Q: What is the starting design, and how does it sit on its target? The target is a polymerase nucleotidyl transferase domain-containing protein from Bacteroidales, possibly a single domain of it.

Target sequence: MKRPQIVEQIRKALAQVAPDAQAILYGSEARGEARPDSDIDLLILVDGNKLTVNEEDRIITPLYDIEIETGVQINARVLLKKIWENRPFQTPFIFNVMKEGIVL

Starting binder: GPVRVVRRRLRKFGIDVELESTVRSPRAAALELRGLRSAFRVLRRLVGPDPDASRREENRGSRMIVEVTDERITVTLRTPRGTIIVIIPL

This is the structural model for those sequences.
């Protein structure tokens, strides 16, 4: 992890808006290969049976604030935990998260 | 009052977007963050966290402009294939 201060900001922000969610860091930051201009790749798993656009926006909104303040872009994806755990097949995205993901 | 213009370059989701935030009045300056949030939201919905190759090529050379006034926030995304405008009244 090259930018632990920004990752901590993300962790704290998500703890406030989605305390039951599981955040998983992946990509170059998780591999320890991040450059100063690298994006931060983030998977956010939420409990429940339904994820609305409004709920997703509520979770994502504080991450926009961090992007603006730090200049570091955050690629965040919000999924239902049950869908992630019961996925029917492997995609490159799933493989990368499983291989290198760090739970925050 | 003076116009504030903030330019950022977003090179993610397989696209390269020049983002401009334009604030047209002193009263609108307090709303600049909301305008930038709206711009990021439009960009995320357009391309998503994990765009395919064809979406990346379609969005090459795109430009995003955010205009904030006392009455509204206007987010304009200009692409080689067309223009998307989102208006948020205040």
């Amino acid at each position: 992890m090259k930018r632990p201060q920004i990752v901590e900001q993300i962790r704290k922000a998500l703890a406030q808006v989605a305390p039951d969610a599981q955040a998983i860091l992946y990509g170059s930051e998780a591999r320890g290969e991040a450059r100063p201009d690298s994006d931060i790749d983030l998977l956010i798993l939420v409990d429940g049976n339904k994820l609305t656009v409004n709920e997703e926006d509520r979770i994502i909104t504080p991450l926009y604030d961090i992007e603006i303040e730090t200049g570091v872009q955050i690629n965040a994806r919000v999924l239902l935990k049950k869908i992630w755990e019961n996925r029917p097949f492997q995609t490159p995205f799933i493989f990368n998260v499983m291989k290198e993901g760090i739970v925050l | 009052g003076p116009v504030r213009v903030v330019r950022r370059r977003l090179r993610k989701f397989g696209i390269d977007v020049e983002l401009e935030s334009t604030v047209r009045s002193p009263r609108a300056a307090a709303l600049e963050l909301r305008g930038l949030r709206s711009a990021f939201r439009v960009l995320r919905r357009l391309v998503g966290p994990d765009p395919d190759a064809s979406r990346r090529e379609e969005n090459r050379g795109s430009r995003m402009i955010v205009e904030v006034t006392d009455e509204r926030i206007t987010v304009t995304l200009r692409t080689p294939r067309g223009t998307i405008i989102v208006i948020i009244p205040l």

A: Structures and outcomes here are computed, not measured: each change in binding reflects how a structure prediction model scores that variant's interface.

The design is a 90-residue minibinder whose first helix lies against an acidic target helix. The binder's Arg37, Arg44 and Arg45 form salt bridges there, with Asp65, Glu56 and Asp57, while its Leu33, Leu36, Phe40 and Arg41 cover a patch around the target's Tyr64 and Ile68. Its first strand adds hydrogen bonds and a salt bridge from Lys12 to the target's Glu67. Farther along, the binder's Asp50 pairs with the target's Arg77.

This is the baseline until a candidate beats it. All mutations are in the binder.

Q: What do L10G and K12N do together in the first strand?

A: The candidate underperforms in silico. Leu10 only grazed the target's Gln73, but Lys12 paired with Glu67, lay against Gln73 and hydrogen-bonded to the Ile74 backbone. The candidate has no reliable placement. Asparagine lacks lysine's charge and glycine tends to loosen strands, so either could be responsible.

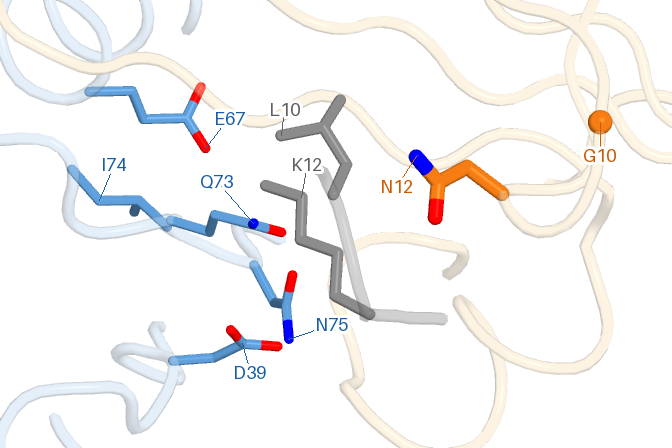
L10G and K12N overlaid on the baseline pose near the target's Glu67, Gln73 and Ile74, with old side chains gray, new ones orange and target residues blue. In every panel, a dashed line is a polar contact in that particular model; a bond that most other predictions lack is treated as absent in the text.

Q: And R8L with L10M, in the same strand?

A: The pair is inferior by the score, and its position is uncertain. Arg8 rested on the target's Ile68 and hydrogen-bonded to its backbone, which a leucine side chain cannot do. That may matter, though methionine's share cannot be separated.

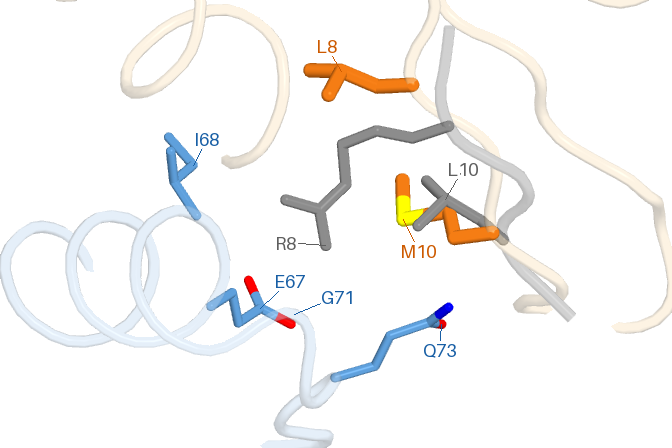
R8L and L10M on the baseline pose, near the target's Ile68 and Gln73.

Q: How does G35A fare in the first helix?

A: The predicted effect is negative. Gly35 had no lasting contact with the target, and alanine usually suits helices, yet the model cannot settle on a pose. The contacts do not explain this.

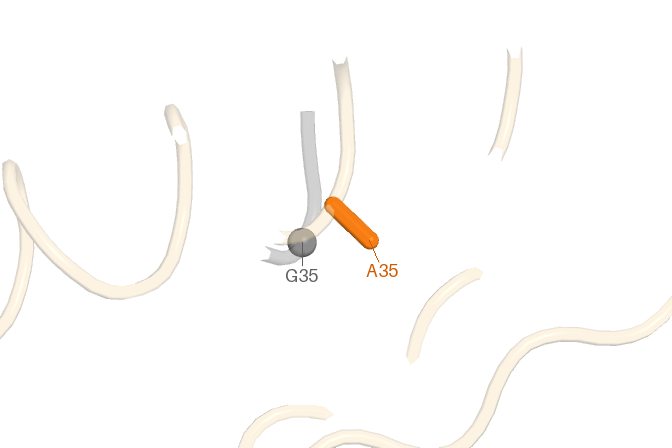
G35A, with no target residue close enough to show.

Q: What about reversing a charge with R8E?

A: It is disfavored by the calculation, with no dependable docking. Glutamate, like leucine, cannot donate arginine's hydrogen bond to the target's Ile68 backbone, and it brings negative charge toward an acidic surface. Both results suggest a role for that bond.

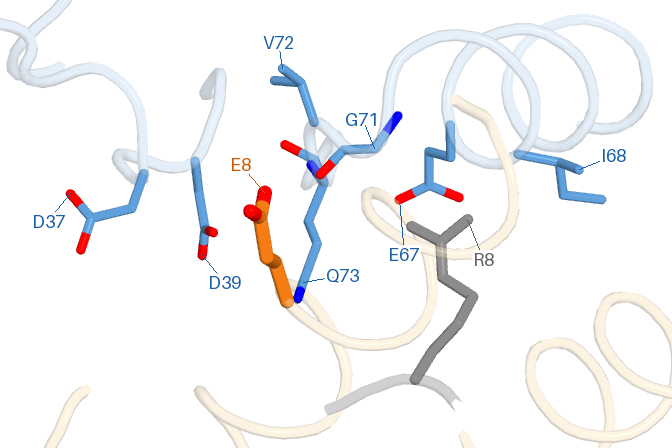
R8E on the baseline pose, near the target's Glu67 and Ile68.

Q: What happens with R9A, next door?

A: It underperforms in silico, leaving the arrangement unresolved. Arg9 bonded to the target's Gln73 through its own backbone, which alanine retains, so the contact offers no direct explanation. Alanine may support the strand less well.

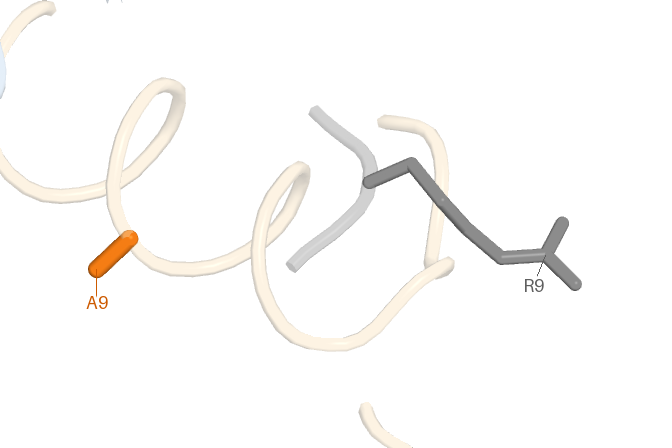
R9A on the baseline pose, with no target residue within drawing range.

Q: How about R37W in the first helix, with P49T in a loop?

A: This candidate is inferior by the score and cannot be placed with confidence. Arg37 lay across the target's Thr61 and Tyr64 and paired with Asp65, whereas Pro49 just brushed Ala76 and Arg77. Bulky, neutral tryptophan cannot form that salt bridge, a plausible cost, but replacing proline could also loosen the loop.

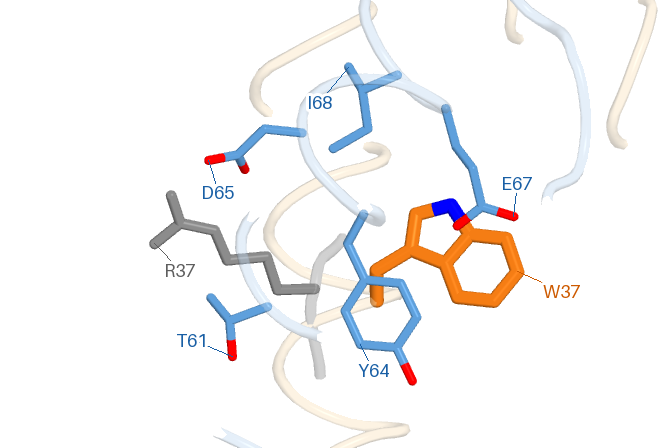
R37W beside the target's Thr61, Tyr64 and Asp65.

Q: What does F13N do in the loop after the first strand?

A: Its predicted effect is negative, and no clear binding mode emerges. Phe13 had only glancing contact with the target's Asn75. Perhaps the ring supports the local structure in a way that small, polar asparagine cannot.

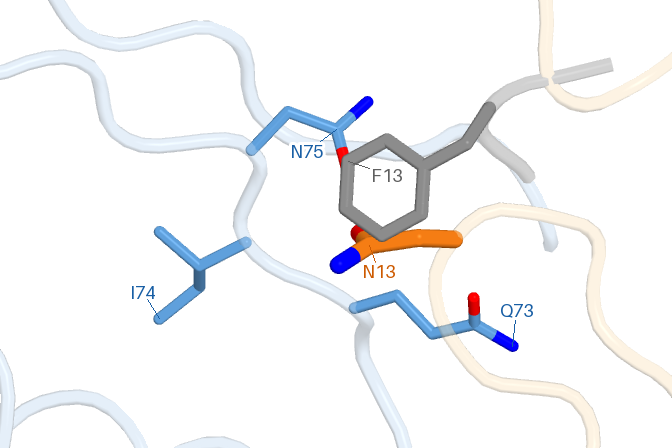
F13N on the baseline pose, near the target's Gln73 and Asn75.

Q: And R41Y, in the first helix?

A: The calculation disfavors it. Arg41 leaned on the target's Tyr64. Tyrosine could in principle stack there, but the model finds no convincing fit. The loss of a flexible, positive side chain near the target's Asp57 may be why.

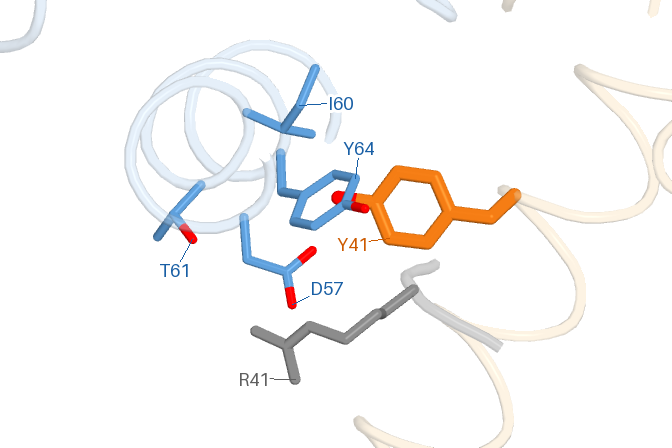
R41Y on the baseline pose, near the target's Asp57 and Tyr64.

Q: What about L10S by itself?

A: It is inferior by the score, with the binder's location in doubt. Leu10's marginal contact with the target's Gln73 seems too small to explain that. Its nonpolar bulk may help hold the strand in place.

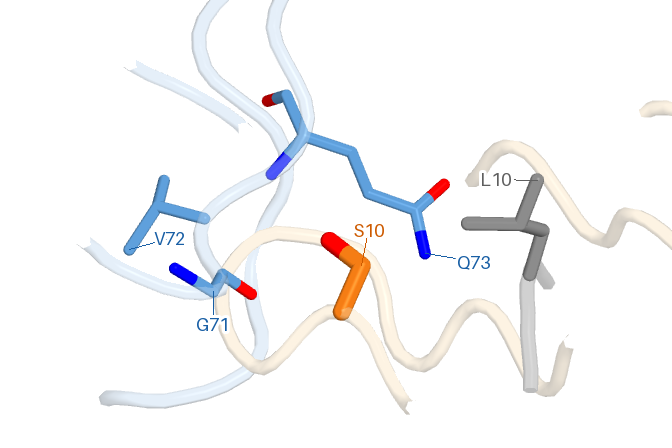
L10S on the baseline pose, near the target's Val72 and Gln73.

Q: How does L10T combined with P49H fare?

A: The combination underperforms in silico and yields no trustworthy pose. Both original residues merely skimmed the target, Leu10 at Gln73 and Pro49 at Ala76 and Arg77. Threonine suits strands but is smaller and more polar than leucine, and histidine lacks proline's rigidity. Neither can be singled out.

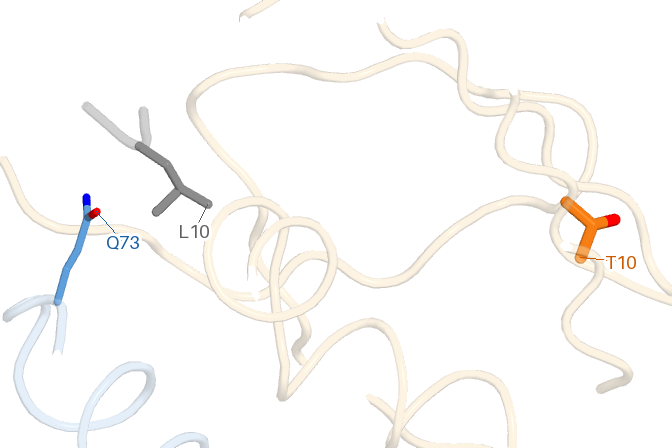
L10T on the baseline pose, beside the target's Gln73.

Q: What is the result of F13Q?

A: The predicted effect is negative, and the docking is unclear. Glutamine reaches farther than asparagine, but neither amide replaces the ring. Since Phe13 hardly met the target's Asn75, a structural role remains a reasonable guess.

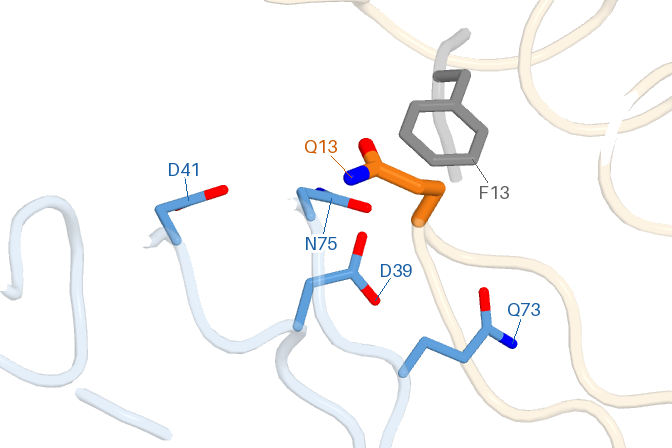
F13Q on the baseline pose, near the target's Gln73 and Asn75.

Q: And L10R?

A: It is disfavored by the calculation, without a settled pose. Added positive charge might seem to suit this target, but Leu10's light contact was with its neutral Gln73. As with serine, the position appears to prefer leucine's shape and nonpolar character.

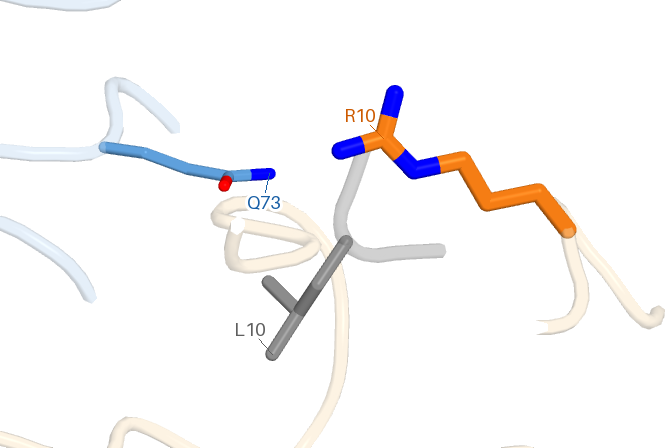
L10R on the baseline pose, beside the target's Gln73.

Q: What does F40L do in the first helix?

A: It is about level by the score, so the baseline stays. Phe40 spanned the target's Tyr64, Glu67 and Ile68, while leucine keeps only Tyr64. Meanwhile, the backbone of the binder's Arg11 gains a hydrogen bond to Gln73. A smaller hydrophobic residue seems adequate, perhaps helped by that bond.

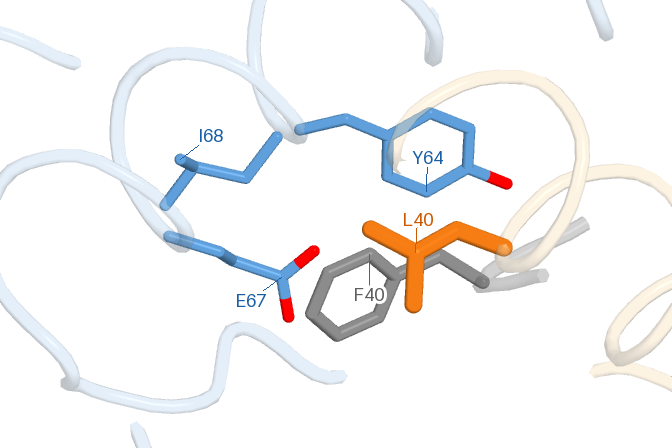
F40L beside the target's Tyr64, Glu67 and Ile68.

Q: What about R41D?

A: It underperforms in silico, and the placement becomes unreliable. Aspartate is probably too short to cover the target's Tyr64 as arginine did, and may be repelled by its Asp57. Like tyrosine, it removes a positive charge facing the acidic helix.

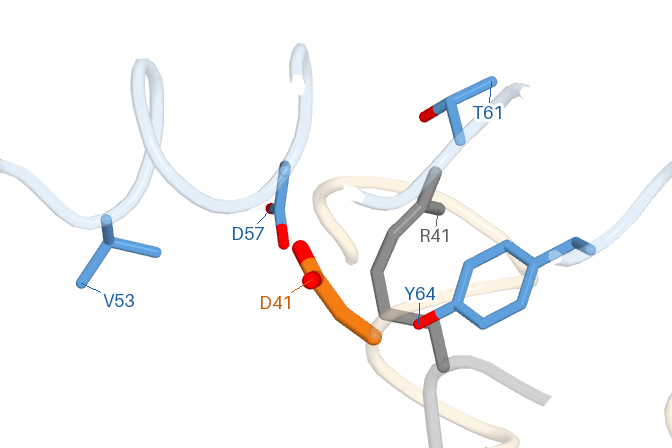
R41D on the baseline pose, near the target's Asp57 and Tyr64.

Q: How does V86T fare in the fifth strand?

A: It is far superior by the score and becomes the baseline. Neither valine nor threonine makes steady contact with the target here. Elsewhere, the binder's Arg44 gains a hydrogen bond to the target's Ala76 backbone and gives up its salt bridge with Asp57, while Lys12 stops resting on Gln73. Threonine keeps valine's branched shape and adds a hydroxyl, which might subtly adjust the fold, but the contacts do not account for so large a gain.

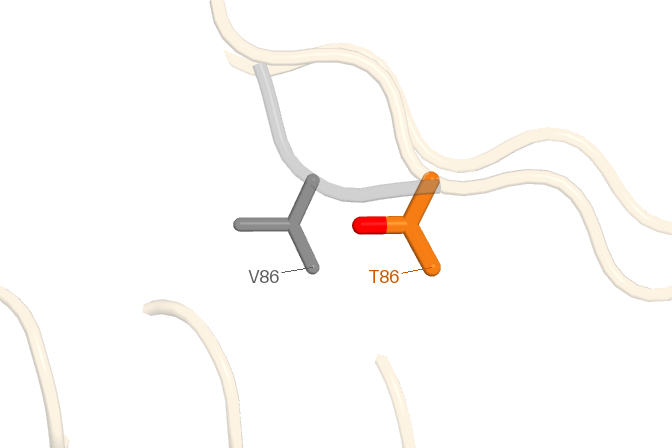
V86T, with no target residue near enough to appear.

Q: With Thr86 in place, what does K12Y do?

A: The predicted effect is strongly negative. Lys12 lay against the target's Glu67, formed a salt bridge with it and hydrogen-bonded to the Ile74 backbone. Tyrosine only rests on Gln73, and the binder's Phe13 settles against Asn75. This new packing seems a poor trade for the charge pair, which asparagine could not supply either.

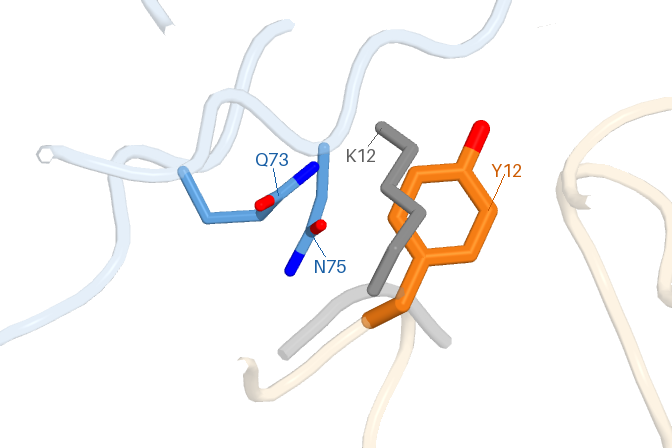
K12Y near the target's Gln73 and Asn75, with the old binder overlaid on the new pose.

Q: What about the conservative mutation R37K?

A: It underperforms by a wide margin in silico. Lysine keeps the salt bridge with the target's Asp65 but lies on Tyr64 instead of Thr61. The pose shifts, and the binder's Arg41 loses a hydrogen bond to Thr61 that it makes in the current baseline. Charge alone appears insufficient: arginine's reach and flat tip may set the helix's position.

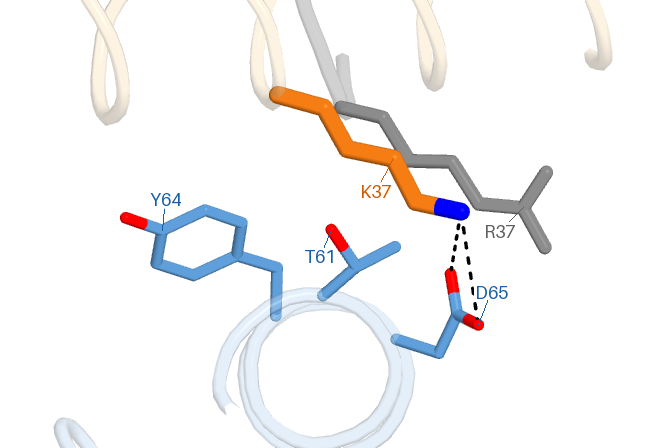
R37K among the target's Thr61, Tyr64 and Asp65.

Q: And L10D together with F40E?

A: The calculation strongly disfavors the pair, and no credible pose remains. In this baseline, Leu10 grazes the target's Ile68, and Phe40 covers Tyr64, Glu67 and Ile68. Putting acids against a hydrophobic patch bordered by Glu67 is probably costly, though the cost cannot be divided between them.

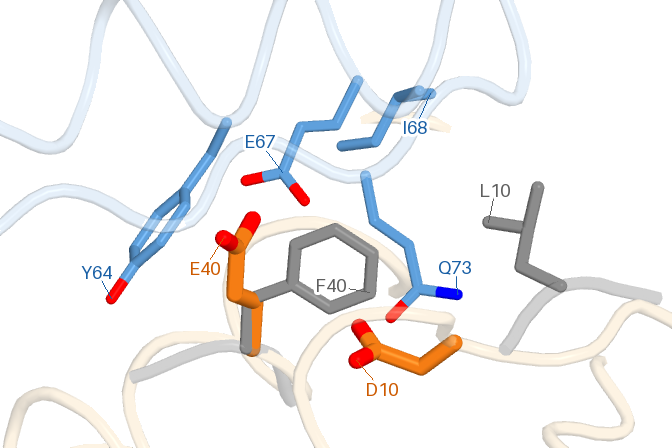
L10D and F40E on the baseline pose, near the target's Tyr64, Glu67 and Ile68.

Q: What comes of R34E in the first helix, with R78T in the fourth strand?

A: The candidate outperforms the baseline in silico, and both mutations are kept. Neither position has steady target contact before or after. The binder's Arg41 gains a salt bridge with Asp57 and Phe13 packs against Gln73, while Lys12 loses its packing on Glu67 and its bond to the Ile74 backbone. Easing repulsion within this arginine-rich binder might help, but neither mutation can be credited alone.

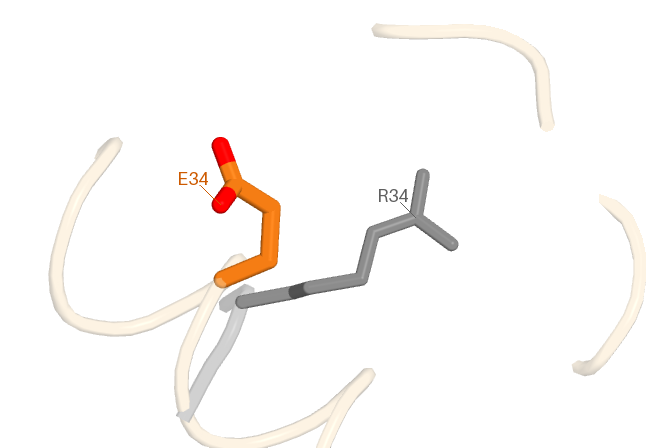
R34E, with no target residue close enough to show.

Q: Which design is best overall?

A: The one carrying V86T, R34E and R78T, which is far superior to the start by the score and has a confidently predicted interface.

Final binder: GPVRVVRRRLRKFGIDVELESTVRSPRAAALELEGLRSAFRVLRRLVGPDPDASRREENRGSRMIVEVTDERITVTLTTPRGTIITIIPL

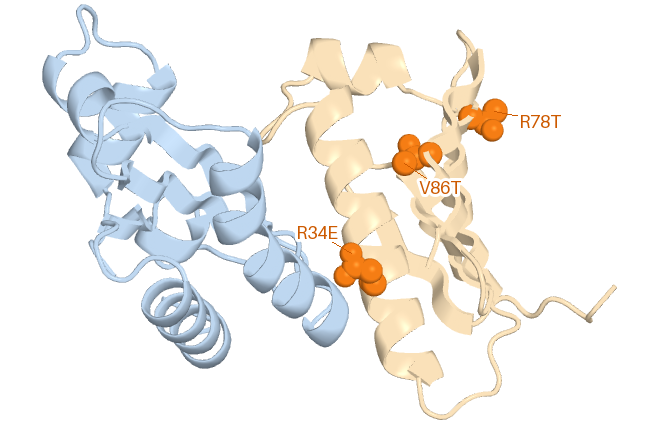
The final complex, with the target pale blue, the binder pale orange and side chains that differ from the start as orange spheres.

Q: What does this target want from a binder?

A: The predictions favor long, positive side chains along its acidic helix. The binder's Arg37 pairs with Asp65, Arg41 and Arg45 with Asp57, Arg44 with Glu56, and Lys12 with Glu67. Shape seems to matter too, since even lysine is disfavored at position 37. Arg8 and Arg44 also hydrogen-bond to the target's backbone, at Ile68 and Ala76.

The target's Tyr64 and Ile68 call for nonpolar cover, supplied by Leu10, Leu36 and Phe40, with leucine tolerated at position 40. The binder's Phe13 rests on Gln73. At the edge, its Asp50 pairs with Arg77, despite sitting near the target's like-charged Asp41, and its Arg56 pairs with Asp39. Positions 36, 44, 45, 50 and 56 are never varied, so their roles rest on modelled contacts alone.

The calculations argue against acids at binder positions 8 and 41, removing the charges at 12, 37 and 41, polar replacements for Leu10 or Phe13, and disturbing Arg9 or Gly35. They favor keeping the contact face intact while exploring positions outside it, where all the retained mutations lie.